# Side-chain recognition between a minibinder and 7,8-dihydroneopterin aldolase

The starting design was a helical minibinder of 64 residues, set against a bacterial 7,8-dihydroneopterin aldolase.

Target sequence: MNTLRLKNMKIFAYHGVNNYEKKFGAEFQIDLEITYDNNKSFISDKLKDVINYEEVYVDVEYCVKENKYNLIEALAEEILNFIMLKYTVVETSVVRVRKPFAPIKGIFDNIEFEIAKKRSDYE

Starting binder: MSEELKELVIELIENSPFYNSRYAEKVFGDVVGDLEENKDGDFSVEDIEKLIEKYFKQLEALNQ

Predicted complex (target, then binder):
């Protein structure tokens, strides 16, 4: 079982319940972790034998930028579902969505939602 | 807090010489938070502009 991680993808987008959130936009920070079982050796050094992380990054960016959600939970689930449905070799996936500059008075590092699913959740 | 006042705050943020799209939503939350904590006070446009400048500068300093 192998793990691919795309860590802290920073994507500016317009998600939120409130008018000002939809107007100003915010930086969203995304983690994606996917596990898969590879029956082939990586010593083959062939792109076709691995999940293409460049393609995965483009897919995540597409989900974040081409949709508008009220809730970061919905955004996280959309990303997770898209990845699980497109990359059928994936056994498990974890998505974390962070909103470091959420419009909450105070000083904090981040607000994060995490969702995880496995292949059996799609059967 | 009235929607008119919130709309004024949005406009003042958008027109601020300190505007930074990375922090604009957060600055809105901080300014509105201050206004709500001091609901009995009178806030001029200039007072709100000073809050906006303060919070943009704080966020810039913390996140260089």
């Amino acid at each position: 079982m192998n793990t691919l991680r795309l860590k802290n993808m920073k994507i500016f987008a317009y998600h939120g319940v409130n008018n000002y959130e939809k107007k100003f936009g915010a930086e969203f920070q995304i983690d994606l972790e996917i596990t898969y079982d590879n029956n082939k050796s990586f010593i083959s050094d062939k792109l076709k034998d691995v999940i293409n992380y460049e393609e995965v990054y483009v897919d995540v960016e597409y989900c974040v930028k081409e949709n508008k959600y009220n809730l970061i939970e919905a955004l996280a689930e959309e990303i997770l579902n898209f990845i699980m449905l497109k990359y059928t070799v994936v056994e498990t996936s974890v998505v974390r969505v962070r909103k470091p500059f959420a419009p909450i008075k105070g000083i904090f590092d981040n607000i994060e939602f995490e969702i995880a699913k496995k292949r059996s959740d799609y059967e | 807090m009235s929607e008119e006042l919130k709309e004024l705050v949005i406009e003042l943020i958008e027109n601020s010489p300190f505007y930074n799209s990375r922090y604009a939503e957060k600055v809105f939350g901080d300014v509105v938070g201050d206004l709500e904590e001091n609901k009995d006070g009178d806030f001029s446009v200039e007072d709100i502009e000073k809050l906006i400048e303060k919070y943009f500068k704080q966020l810039e300093a913390l996140n260089q």

The binder's first two helices met a helical patch bearing target Y20, K23 and F24. Its second helix also lay along the target loop from F101 to D109, and the binder's connecting loop and third helix both reached target F101.

All structures and outcomes here are computed predictions, untested by experiment. Each mutant was built from, and compared with, the template, meaning the best binder up to that point.

## I to F at position 13

With F at position 13, predicted binding was far weaker than in the template. Binder I13, in the first helix, had rested against target F24, but the mutant could not be placed reliably. The larger, rigid ring may not have fitted.

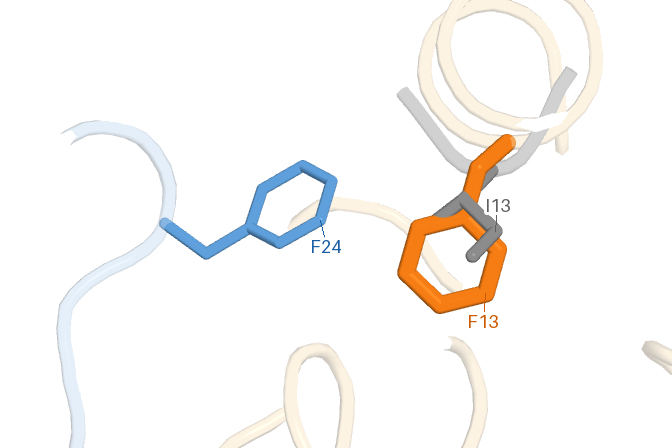
I to F at position 13 near target F24, with the old side chain gray, the new one orange and target residues blue. These views use one predicted model apiece and draw its polar contacts as dashes; the description keeps to bonds found in a majority of the models.

## F to Q at position 28

Introducing Q at position 28 sharply lowered the predicted affinity. Binder F28, in the second helix, had lain against target Y20 and F24, and no dependable arrangement emerged without it. A polar amide was probably a poor partner for these aromatic rings.

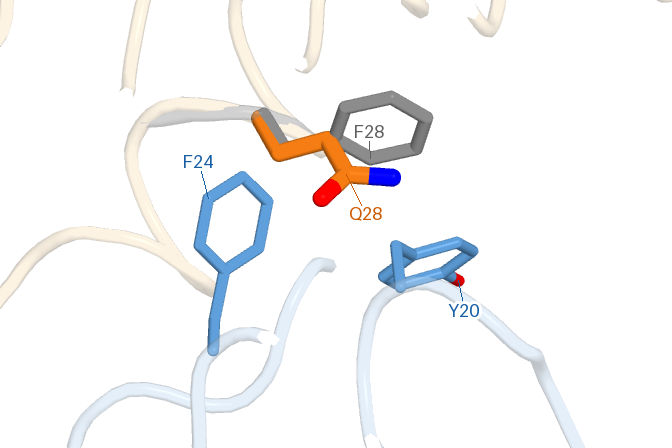
F to Q at position 28, overlaid on the earlier pose, with target Y20 and F24.

## E to D at position 25

The mutant with D at position 25 was expected to bind far worse. Binder E25, in the second helix, had touched target Y20, E21 and P103 and paired with target K99, despite lying near the like charge of E21. The mutant's placement was uncertain; shortening the side chain may have drawn its charge into less favorable surroundings.

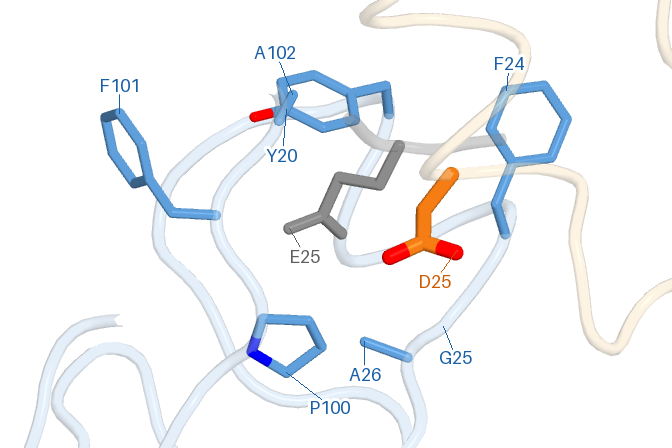
E to D at position 25, with target residues including Y20, F24 and F101.

## Y to F at position 23 and D to N at position 30

The computed effect of this pair was weaker binding, with no trustworthy pose. Binder Y23, in the connecting loop, had contacted target F101, while binder D30, in the second helix, had hydrogen-bonded to the backbone of target G106. Removing a hydroxyl and a charge together left the cause unresolved.

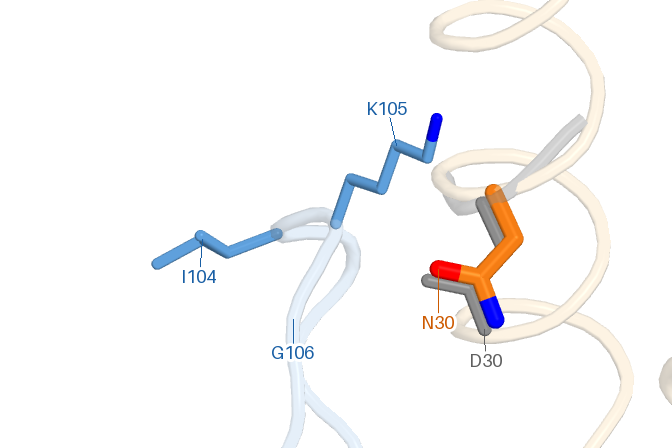
D to N at position 30, with target I104, K105 and G106.

## F to V at position 28, L to R at position 62 and N to H at position 63

With these substitutions, predicted binding was stronger, and the mutant became the template. Binder V28 kept the contacts with target Y20 and F24. In the third helix, R62 grazed target I107, whereas L62 had lacked a steady partner, and H63 retained the contact with target F101.

Binder K26 also gained a backbone-to-backbone hydrogen bond with target F101, and binder E25 shifted from target Y20 toward G25. The smaller valine may have let the helix settle differently, but no substitution could be credited alone.

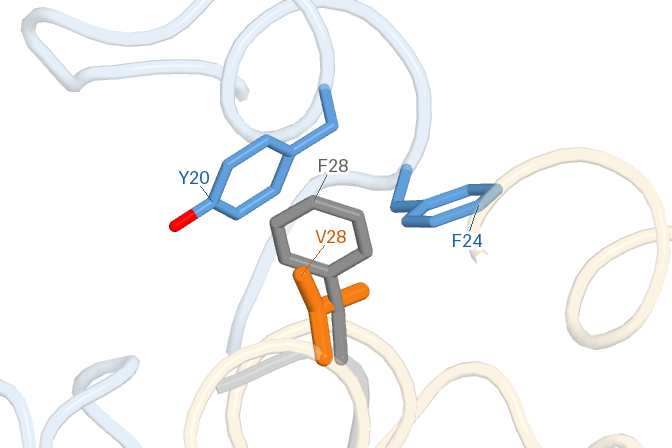
F to V at position 28, with target Y20 and F24.

## F to E at position 18 and Y to M at position 23

Introducing these loop substitutions greatly lowered the predicted affinity and left the pose undetermined. Binder F18 had made no steady target contact, while binder Y23 had leaned on target F101. Either a charge disturbing the loop or the loss of ring-to-ring packing could have been responsible.

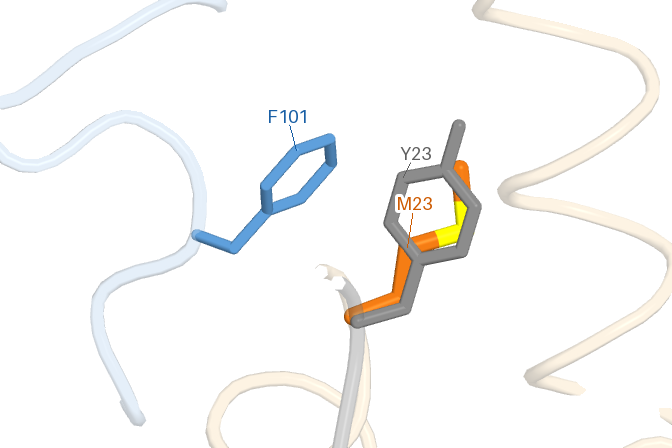
Y to M at position 23, with target F101.

## E to K at position 25

The mutant with K at position 25 was expected to bind far worse, and had no reliable placement. Reversing the charge might have relieved repulsion from target E21, but it also put a positive group where binder E25 had paired with target K99.

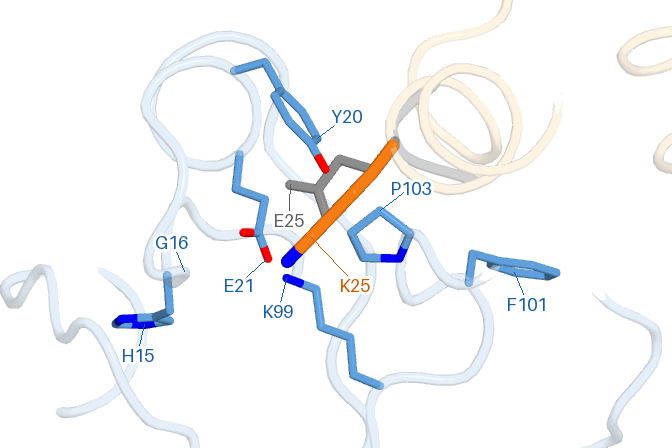
E to K at position 25, overlaid on the earlier pose, with target residues including Y20, E21 and K99.

## Y to F at position 19, E to D at position 37 and S to T at position 44

The computed effect on binding was negligible, and the template was retained. Binder F19 met target F24 as the tyrosine had, suggesting that the hydroxyl was dispensable. Binder D37 formed a salt bridge with target K105 in place of a packing contact, position 44 still had no steady partner, and binder S21 lost its packing against target F12.

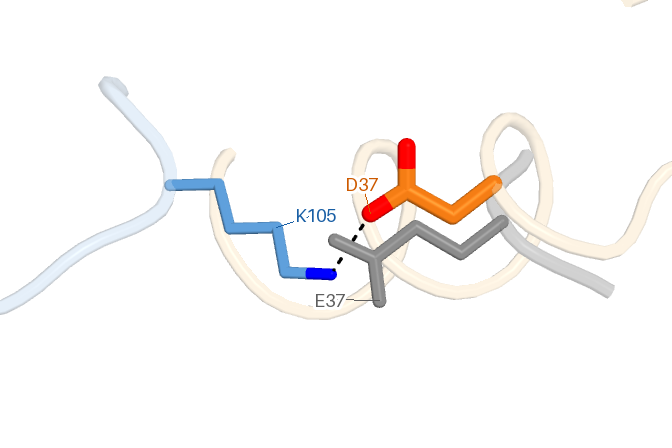
E to D at position 37, with target K105.

## I to Y at position 10 and V to Y at position 28

With both tyrosines, predicted binding was weaker. Binder Y28 still reached target Y20 and F24, but position 10, in the first helix, exchanged target Y20 for K23 while keeping F24. Binder E14 lost its salt bridge to target K23 and its contact with F24, suggesting that the added bulk displaced it.

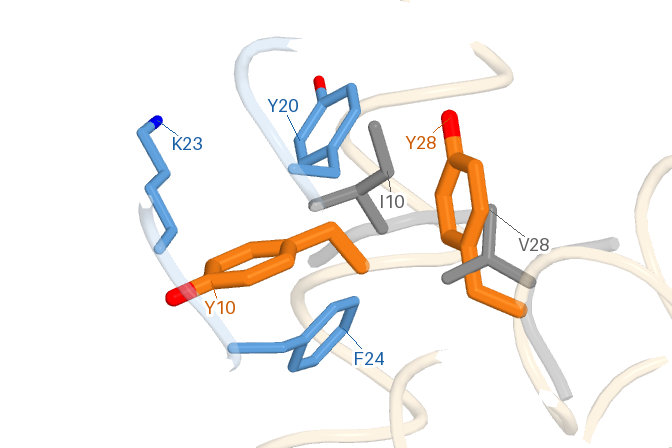
I to Y at position 10 and V to Y at position 28, with target Y20, K23 and F24.

## D to G at position 30

Introducing G at position 30 steeply lowered the predicted affinity, and no convincing pose remained. Glycine removed the carboxylate that had hydrogen-bonded to the backbone of target G106. Its flexibility may also have loosened the binder's second helix.

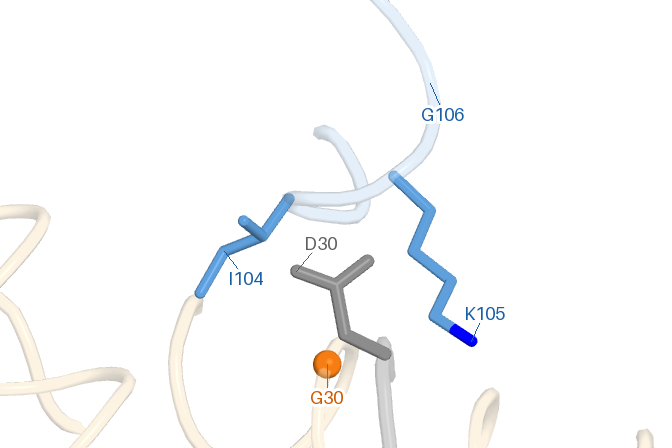
D to G at position 30, with target I104, K105 and G106.

## I to V at position 10 and Y to F at position 23

This double mutant was expected to bind better and became the template. Binder V10 still touched target Y20 and F24, and binder F23 still touched target F101, so the contacts did not explain the gain. Phenylalanine at position 23 was evidently acceptable here, which cast suspicion on N30 in the earlier pairing, although the templates differed.

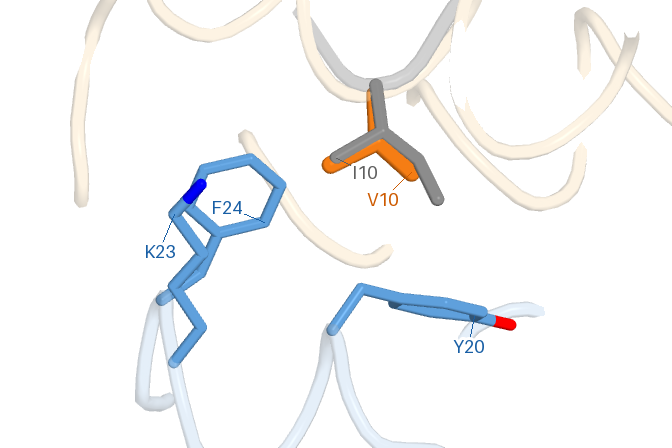
I to V at position 10, with target Y20, K23 and F24.

## V to I at position 10 and R to K at position 62

The computed effect was much weaker binding, without a dependable pose. In the template, binder V10 lay against target Y20 and F24, and binder R62 now formed a salt bridge with target D109. Lysine kept the charge but may not have reproduced arginine's geometry. Isoleucine had served in earlier templates, yet its share in this loss was unknown.

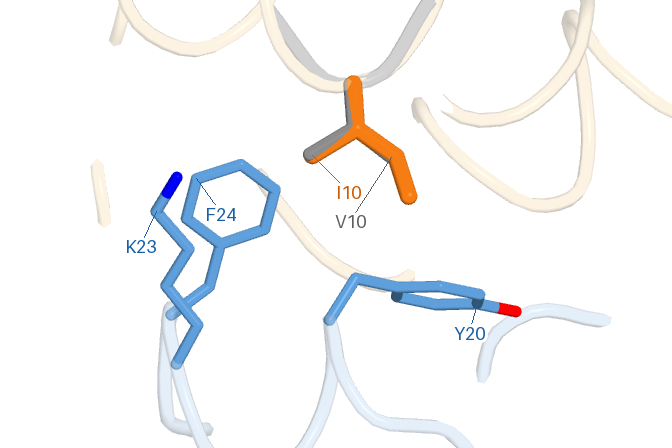
V to I at position 10, overlaid on the earlier pose, with target Y20, K23 and F24.

## E to A at position 25

With A at position 25, predicted binding was stronger, and this mutant became the template. Alanine gave up the salt bridge to target K99, but escaped the like charge of target E21 and nestled against target Y20. Given the results with aspartate and lysine, this site between opposite charges apparently suited a small, neutral group.

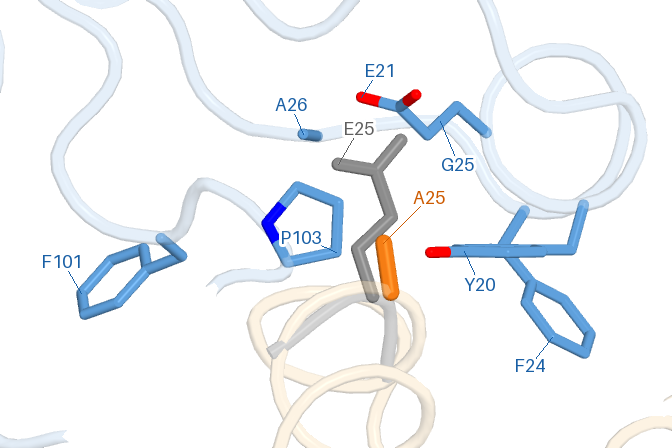
E to A at position 25, with target residues including Y20, E21 and P103.

## V to P at position 10 and D to N at position 30

Introducing this pair greatly lowered the predicted affinity. Binder P10 contacted target Y20, K23 and F24, but N30 only brushed target I104, K105 and G106, without aspartate's hydrogen bond. Binder A25 also lost target Y20, and binder K26 lost target F108. Both the missing bond and a proline-distorted helix were plausible causes.

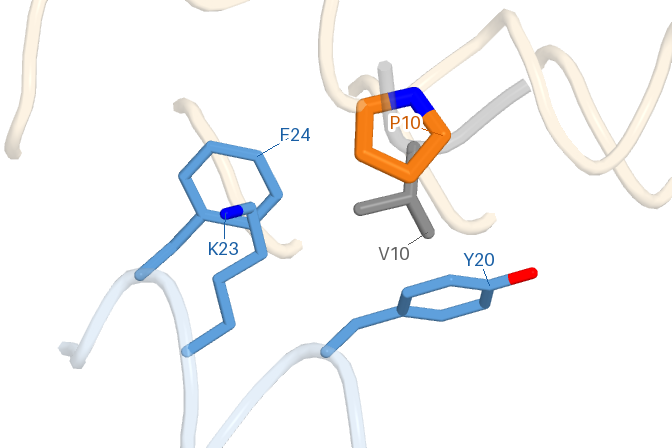
V to P at position 10, with target Y20, K23 and F24.

## I to N at position 13, R to A at position 22 and A to V at position 25

This triple mutant was expected to bind far worse and could not be positioned with confidence. Binder I13, R22 and A25 had contacted target F24, F101 and Y20, respectively. Added polarity, a shortened loop side chain or crowding at position 25 could each have contributed.

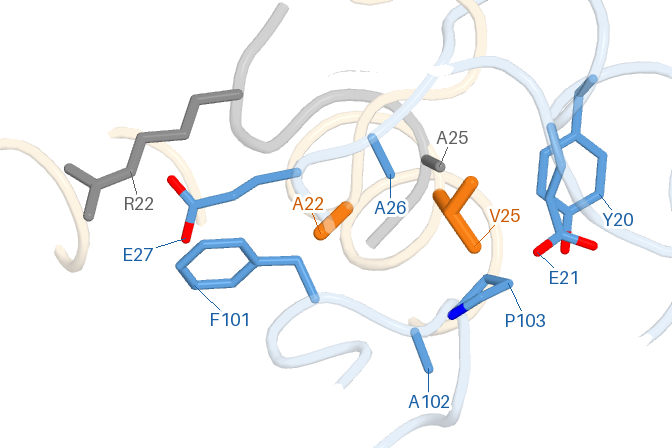
R to A at position 22 and A to V at position 25, overlaid on the earlier pose, with target residues including Y20, E21 and F101.

## V to I at position 28

The computed effect of isoleucine here was weaker binding. It still met target Y20 and F24, but binder I13 lost F24 and binder A25 lost Y20. One extra carbon apparently held the neighboring side chains away from the target.

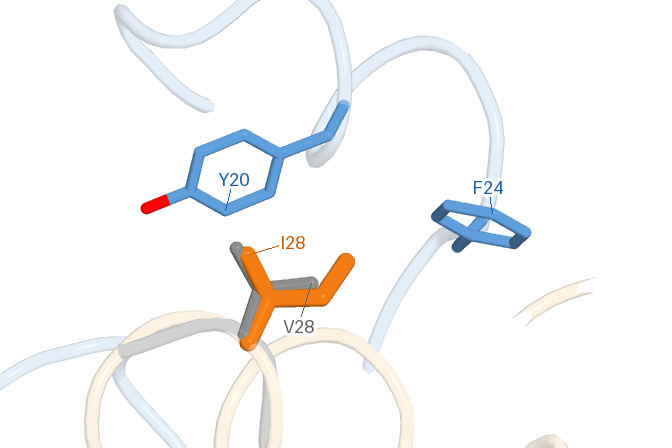
V to I at position 28, with target Y20 and F24.

## S to P at position 21

With P at position 21, predicted binding was about as strong as before, and the template stood. Both serine and proline only skimmed target F12 and G25, though binder V10 gained a contact with target K23. This peripheral loop position seemed to tolerate a rigid residue.

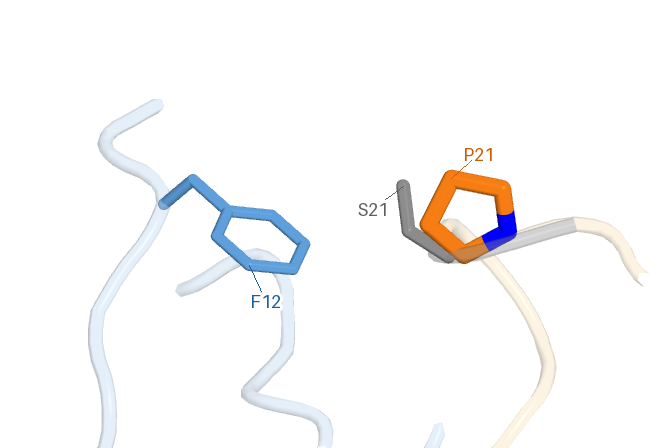
S to P at position 21, with target F12.

## G to W at position 29

Introducing W at position 29 sharply lowered the predicted affinity and left no credible pose. Binder G29, in the second helix, had lightly touched target P103 and K105. There was probably no room for an indole so near the target loop.

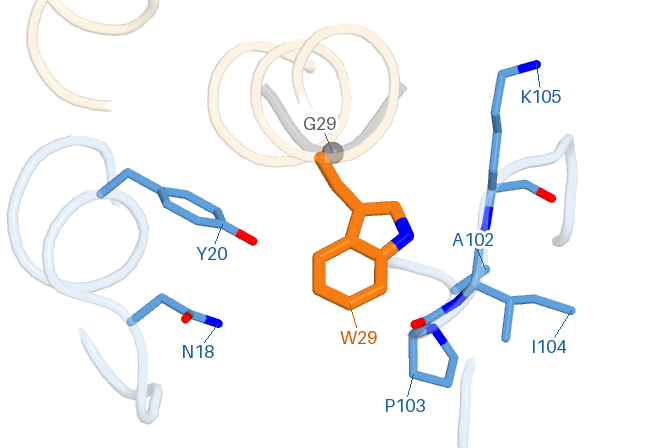
G to W at position 29, with target residues including Y20, P103 and K105.

## Q to E at position 58

The mutant with E at position 58 was expected to bind about equally well and was not adopted. Neither side chain at this third-helix position had a steady target contact, consistent with the added charge mattering little.

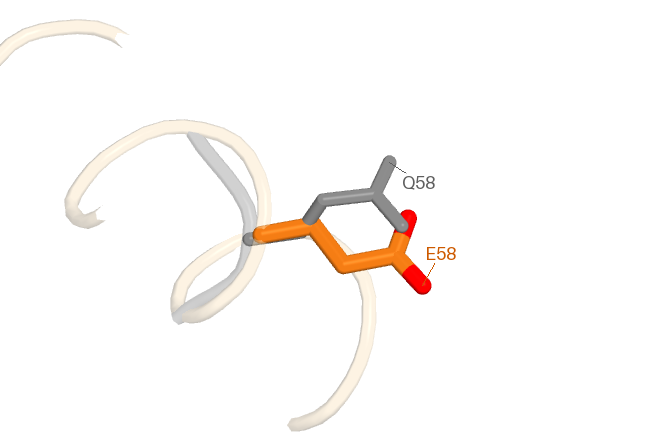
Q to E at position 58, with no target residue close enough to be drawn.

## What the target favored

The best design was the template that acquired alanine at position 25. It carried V10, F23, A25, V28, R62 and H63, had a confidently modelled interface, and was predicted to bind far better than the starting design.

Final binder: MSEELKELVVELIENSPFYNSRFAAKVVGDVVGDLEENKDGDFSVEDIEKLIEKYFKQLEARHQ

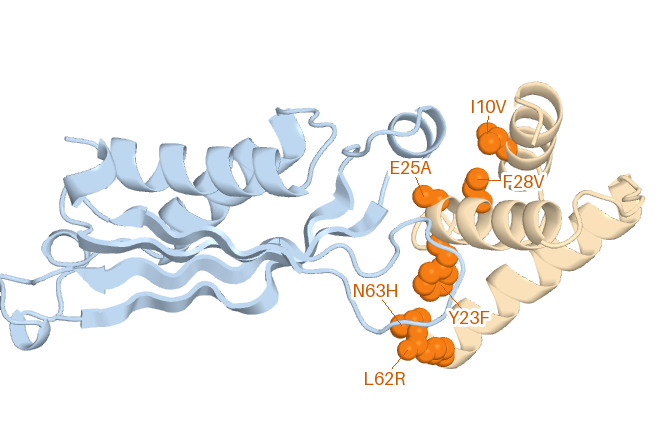
The final complex, with the target pale blue, the binder pale orange and side chains differing from the start as orange spheres.

Against target Y20 and F24, the predictions favored compact nonpolar side chains: binder V10, I13, A25 and V28, flanked by an aromatic ring at position 19 and by E14 pairing with target K23. Target F101 was met by binder R22, F23, K26 and H63.

Along the rest of that target loop, the favored design used polar contacts. Binder K26 and D30 hydrogen-bonded to the backbone, D34 and Y55 engaged target K105, and R62 paired with target D109. Of these, only D30 was substituted alone.

The predictions disfavored extra bulk at positions 13 and 29, glutamine or even a slightly enlarged isoleucine at 28, charge at 25, and loss of the aspartate at 30. Above all, they favored side chains small enough to let their neighbors reach the target too.